# Antibody variants against ribosomal protein uL24

The antibody Fv described here covered a surface made mostly of β-strands on the large ribosomal subunit protein uL24 of Sulfurimonas denitrificans. This surface combined exposed leucines and isoleucines with acidic and basic side chains and accessible backbone groups.

Target sequence: MAKFKFKKGDTVEIIAGDDRGTKATVLAVLPKKNKVIVEGCKIVKKAIKPTEENTKGGHLNKEMPIDVSNVRKVEA

Starting design: VH: QVQLVQSGAEVKKPGASVKVSCKASGYTFLGRLMHWVRQAPGQGLEWMGRINPHSGKTKYAPRLQDRVTMTRDTSTSTVYMELSSLRSEDTAVYYCARSSFRSFAYWGQGTTVTVSS VL: DVVMTQSPLSLPVTLGQPASISCKSSQSLLTDYGLTYLNWFQQRPGQSPRRLIYEASNRDSGVPDRFSGSGSGTDFTLKISRVEAEDVGVYYCMQSFQLPFTFGQGTRLEIK

All structures and effects on binding were computed predictions, presumably reasonable but not measured. Residues are numbered sequentially along each chain, and antibody positions are marked heavy or light. Each design was compared with its parent, the best design up to that point.

## 1. Heavy 33 and heavy 54

Heavy leucine 33, which rested against target Glu39, was mutated to histidine, and heavy histidine 54, which touched target Gly21 and Thr22, to glutamine. Predicted binding stayed about level, and the parent was kept.

Heavy His33 still lay against target Glu39. Heavy Gln54 preserved a hydrogen bond to the target backbone at Gly21 and added one at Lys23, but heavy Arg102 lost its backbone bond to target Glu39. Gain and loss may have cancelled.

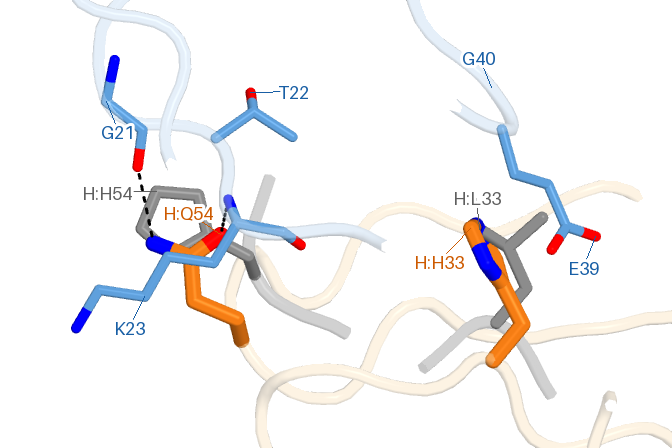
Heavy histidine 54 to glutamine and leucine 33 to histidine (old side chains gray, new orange), with target Gly21, Thr22, Lys23 and Glu39 in blue. These views use one predicted model apiece and draw its polar contacts as dashes; only those that persist from model to model count as bonds in the text.

## 2. Heavy 50 and heavy 101

Heavy arginine 50, which grazed target Gly40 and Ile43, was changed to isoleucine, and heavy phenylalanine 101, lying over target Lys8 and Gly9, to tyrosine. The prediction was that binding remained essentially flat, so neither was retained.

Heavy Tyr101 covered the same residues, and heavy Ile50 made no lasting contact. The added hydroxyl apparently offered little.

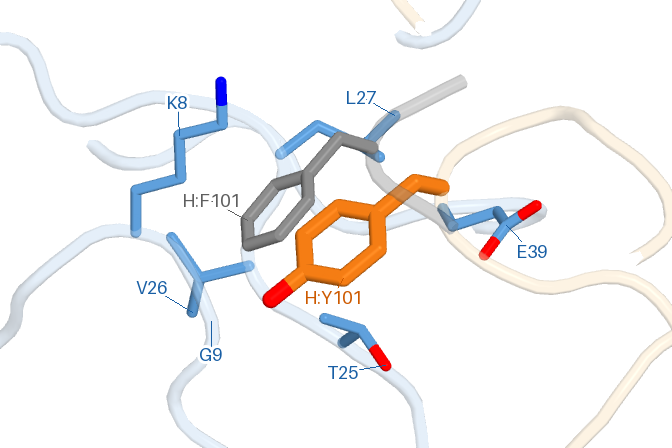
Heavy phenylalanine 101 to tyrosine, with target Lys8 and Gly9.

## 3. Heavy 31 and heavy 54

This design combined heavy glycine 31 to asparagine with heavy histidine 54 to serine. The glycine had skimmed target Lys23 to Thr25, and the histidine had engaged target Gly21 and Thr22. The modelled effect on binding was positive, and this became the parent.

Heavy Asn31 reached target Thr11, to which heavy Arg32 also shifted its hydrogen bond. Heavy Ser54 bonded to the backbone of target Lys23. Either the added side chain or the compact hydroxyl could have improved the fit against these strands.

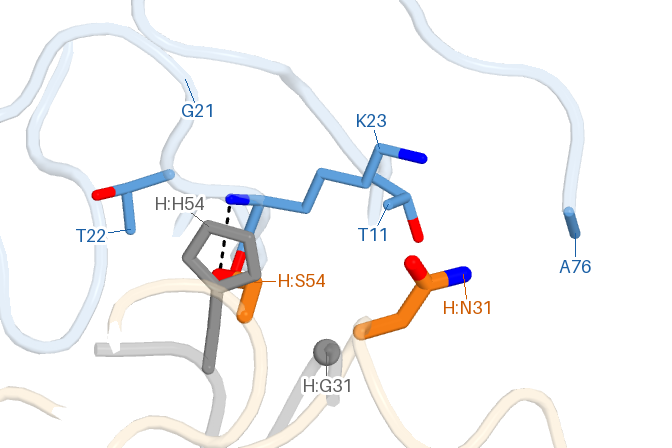
Heavy glycine 31 to asparagine and histidine 54 to serine, with target Thr11, Gly21 and Lys23.

## 4. Heavy 57 and light 55

Heavy lysine 57 was mutated to valine and light glutamate 55 to tyrosine. The lysine had formed a salt bridge with target Asp19 and a hydrogen bond to the target Asp18 backbone, while the glutamate had paired with target Lys8. Predicted binding fell sharply, and the parent stood.

The complex could not be modelled reliably, leaving the new contacts unknown. Neither replacement carried a charge, so the loss of the salt bridges was a likely cause.

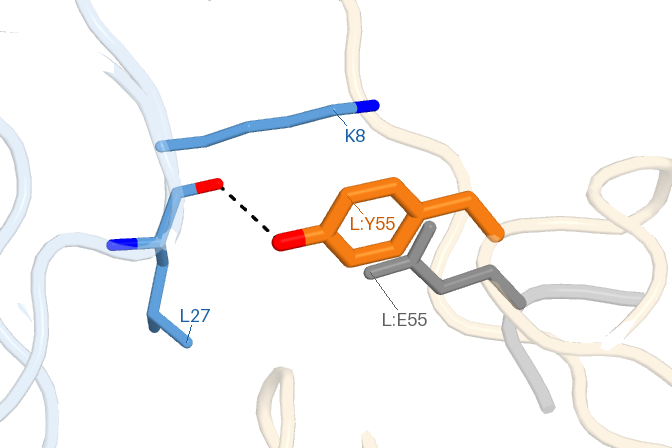
Light glutamate 55 to tyrosine, with target Lys8 and Leu27.

## 5. Heavy 31 and light 37

Heavy asparagine 31, in contact with target Thr11, was changed to histidine, and light tyrosine 37, at the edge of target Leu27, to aspartate. The computed call was little change in binding, and both were set aside.

Heavy His31 extended its contacts to target Lys23 and Ala76, whereas light Asp37 had no stable partner. Nearby hydrogen bonds were both gained and lost, perhaps balancing out.

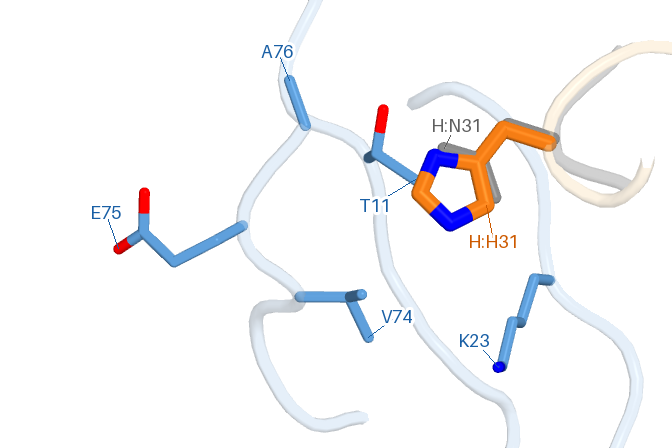
Heavy asparagine 31 to histidine, with target Thr11, Lys23 and Ala76.

## 6. Heavy 30 and light 33

Heavy leucine 30, which only brushed target Lys23, was mutated to aspartate, and light tyrosine 33, which covered target Ala28, Leu30 and Ile37, to methionine. The predicted effect on binding was strongly negative, and the design was dropped.

Light Met33 no longer reached target Ala28, and heavy Asp30 formed no salt bridge with target Lys23. A flexible chain may have covered the hydrophobic patch less well than a ring, although the new charge could also have contributed.

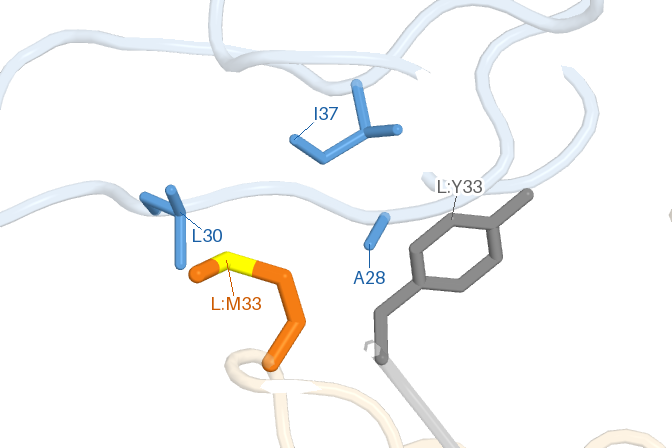
Light tyrosine 33 to methionine, with target Ala28, Leu30 and Ile37.

## 7. Heavy 52 and heavy 54

Heavy asparagine 52, loosely touching target Thr22 and Lys23, and heavy serine 54, bonded to the target Lys23 backbone, were both mutated to tyrosine. Modelled binding went down, and the parent was kept.

Both rings lay against target Thr22 and bonded to nearby target backbone, but heavy Ser99 lost its hydrogen bond to target Glu39. The added bulk may have unsettled the wider fit despite the local contacts.

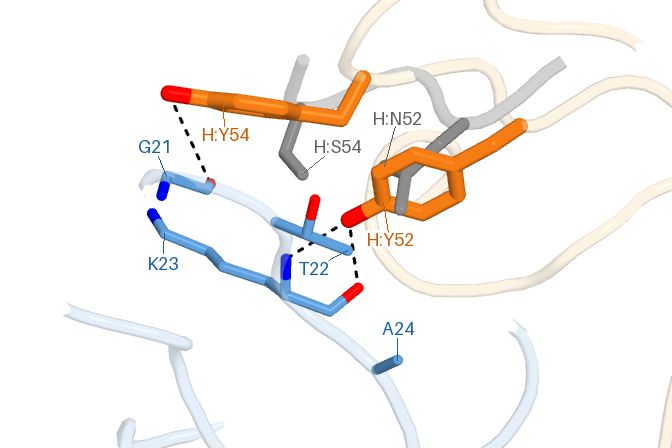
Heavy asparagine 52 and serine 54 to tyrosine, with target Gly21, Thr22 and Lys23.

## 8. Heavy 50 and heavy 101

Heavy arginine 50, marginally contacting target Gly40 and Ile43, was changed to lysine, and heavy phenylalanine 101, over target Lys8 and Gly9, to aspartate. The prediction was roughly flat binding, leaving the parent in place.

Heavy Lys50 remained marginal, and heavy Asp101 held no consistent contact. Heavy Asn52 gained a hydrogen bond while heavy Arg102 lost one. The aromatic ring seemed dispensable in this setting.

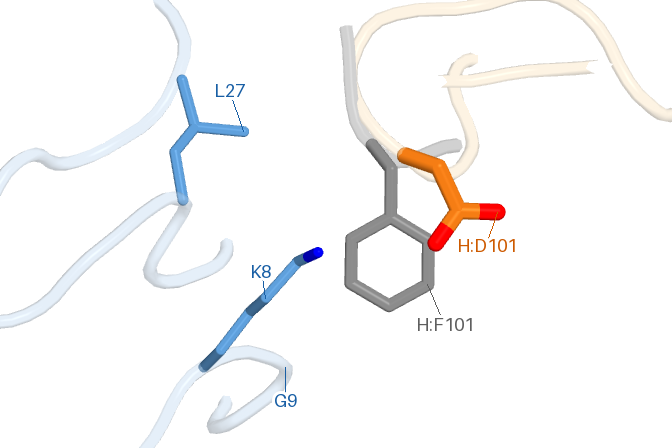
Heavy phenylalanine 101 to aspartate, with target Lys8, Gly9 and Leu27.

## 9. Heavy 102

The sole mutation was heavy arginine 102 to lysine. The arginine had touched target Leu27, paired with target Glu63 and bonded through its backbone to target Glu39. The computed effect on binding was positive, making this the parent.

Heavy Lys102 kept those interactions and also nestled against both glutamates. Heavy Arg50 gained a hydrogen bond to the target Gly40 backbone. The smaller charged tip of lysine probably fitted this acidic site better than the broad guanidinium group.

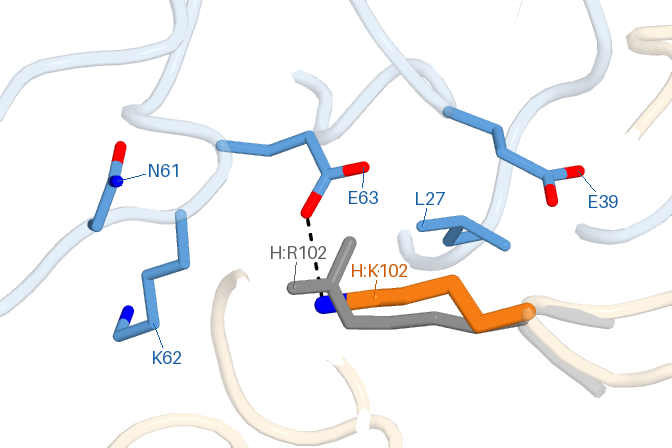
Heavy arginine 102 to lysine, with target Leu27, Glu39 and Glu63.

## 10. Heavy 101 and light 33

Heavy phenylalanine 101, against target Lys8 and Gly9, was mutated to tryptophan, and light tyrosine 33, on target Ala28, Leu30 and Ile37, to phenylalanine. Predicted binding went down, and neither was carried forward.

Heavy Trp101 gained no partners, while light Phe33 lost target Leu30. As in design 6, incomplete coverage of the patch was a plausible cause, though a cost from the larger tryptophan could not be excluded.

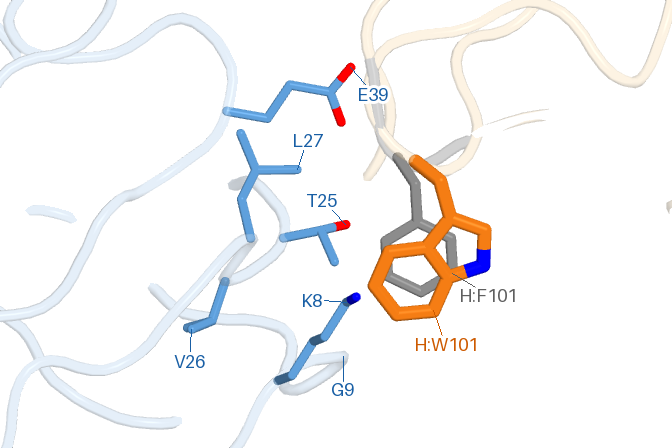
Heavy phenylalanine 101 to tryptophan, with target Lys8 and Gly9.

## 11. Heavy 30

Heavy leucine 30, just within reach of target Lys23, was mutated to threonine. The computed call was about equal binding, and the parent remained.

Heavy Thr30 made the same glancing contact, suggesting that this peripheral position did not need a large hydrophobic group.

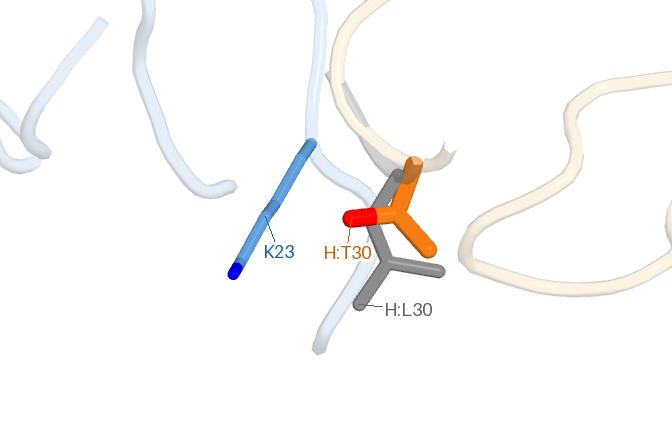
Heavy leucine 30 to threonine, with target Lys23.

## 12. Heavy 30 and light 97

Heavy leucine 30, near target Lys23, was changed to histidine, and light phenylalanine 97, seated on target Leu60 and Lys62, to tryptophan. The expected effect on binding was negative, and both were discarded.

Heavy His30 gained a hydrogen bond to target Lys23. However, light Trp97 lost target Leu60, and light Gln98 lost its bond to the target His59 backbone. The larger ring may have disturbed the loop's fit along this strand.

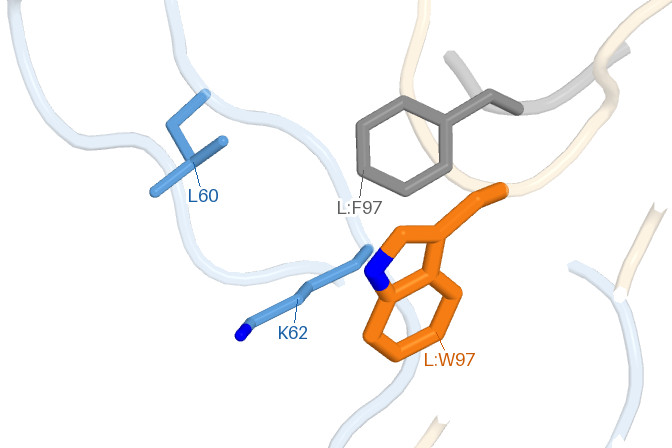
Light phenylalanine 97 to tryptophan, with target Leu60 and Lys62.

## 13. Heavy 57 and heavy 99

Heavy lysine 57, the partner of target Asp18 and Asp19, was mutated to tyrosine, and heavy serine 99, then only grazing target Glu39, to arginine. Predicted binding dropped steeply, and the parent was retained.

No dependable arrangement of the complex emerged. Losing the lysine, as in design 4, was one likely cause, and crowding by the long arginine was another.

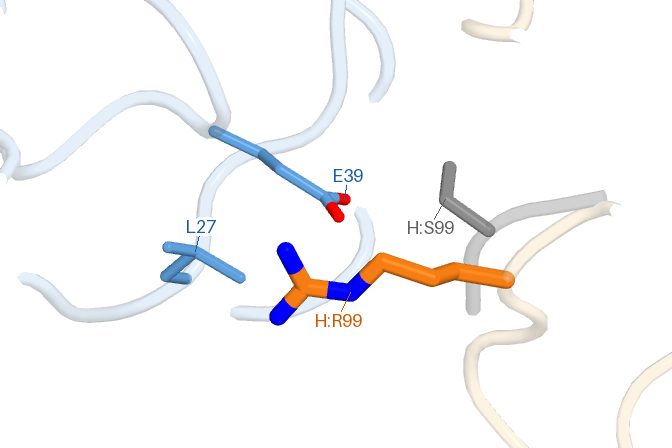
Heavy serine 99 to arginine, superimposed on the parent's pose, with target Leu27 and Glu39.

## 14. Heavy 31 and heavy 102

Heavy asparagine 31, against target Thr11, was changed to valine, and heavy lysine 102, among target Leu27, Glu39 and Glu63, to arginine. The prediction was weaker binding, so the parent stood.

Heavy Val31 still touched target Thr11, but heavy Arg32 lost its hydrogen bonds to target Thr11 and Thr25. Heavy Arg102 kept the salt bridge without the close fit against the glutamates. Design 9 suggested that the arginine explained at least part of the decline.

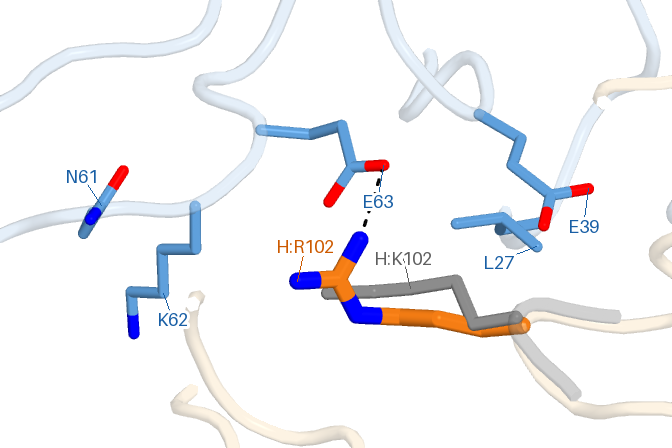
Heavy lysine 102 to arginine, with target Leu27, Glu39 and Glu63.

## 15. Heavy 52 and heavy 104

Heavy asparagine 52, which skirted target Thr22 and Lys23, was mutated to threonine, and heavy phenylalanine 104, which had no persistent target contact, to proline. The modelled effect on binding was positive, and both were kept.

Neither new residue gained contacts, so direct interactions did not explain the result. Among several shifts elsewhere, heavy Arg50 traded its bond to target Gly40 for a salt bridge with target Glu63, and heavy Ser99 again bonded to target Glu39. Either mutation might have adjusted loop shape.

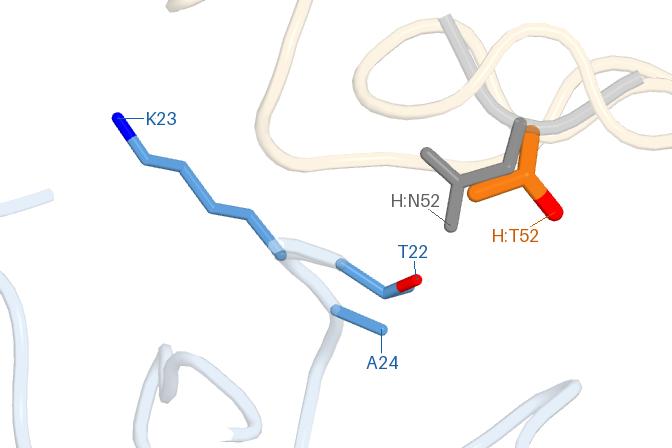
Heavy asparagine 52 to threonine, with target Thr22, Lys23 and Ala24.

## What the predictions favored

Design 15 was the best overall, with far better predicted binding than the start. It carried heavy glycine 31 to asparagine, asparagine 52 to threonine, histidine 54 to serine, arginine 102 to lysine and phenylalanine 104 to proline.

Final design: VH: QVQLVQSGAEVKKPGASVKVSCKASGYTFLNRLMHWVRQAPGQGLEWMGRITPSSGKTKYAPRLQDRVTMTRDTSTSTVYMELSSLRSEDTAVYYCARSSFKSPAYWGQGTTVTVSS VL: DVVMTQSPLSLPVTLGQPASISCKSSQSLLTDYGLTYLNWFQQRPGQSPRRLIYEASNRDSGVPDRFSGSGSGTDFTLKISRVEAEDVGVYYCMQSFQLPFTFGQGTRLEIK

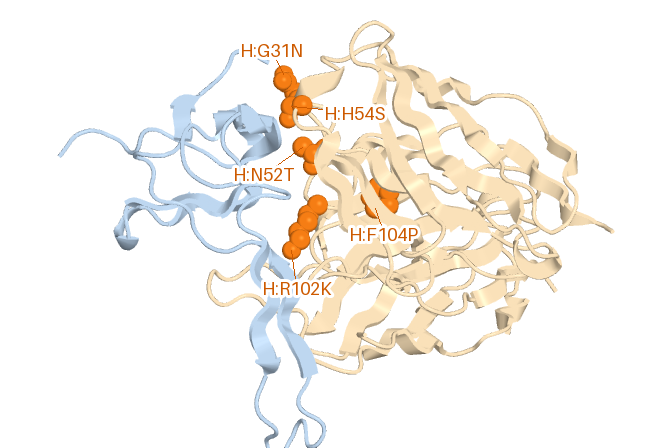
The final complex, with the target pale blue, the antibody pale orange and side chains differing from the start as orange spheres.

The predictions favored complementary charges: heavy Lys57 against target Asp19, light Glu55 against target Lys8, and heavy Lys102 and Arg50 against target Glu63. Only the preference for lysine over arginine at heavy 102 was tested in isolation.

They also favored well-sized rings, with light Tyr33 across target Ala28, Leu30 and Ile37, and light Phe97 on target Leu60 and Lys62. Light Gln98 and Leu99 bonded to the adjoining target backbone, and small polar residues at heavy 31, 52, 54 and 99 featured in the best design. Heavy 30 and 101 tolerated some variation.

Judging from paired mutations, the changes to avoid were removing the charges at heavy 57 and light 55, replacing light Tyr33, and adding bulk at heavy 52, 54 or 99 or light 97.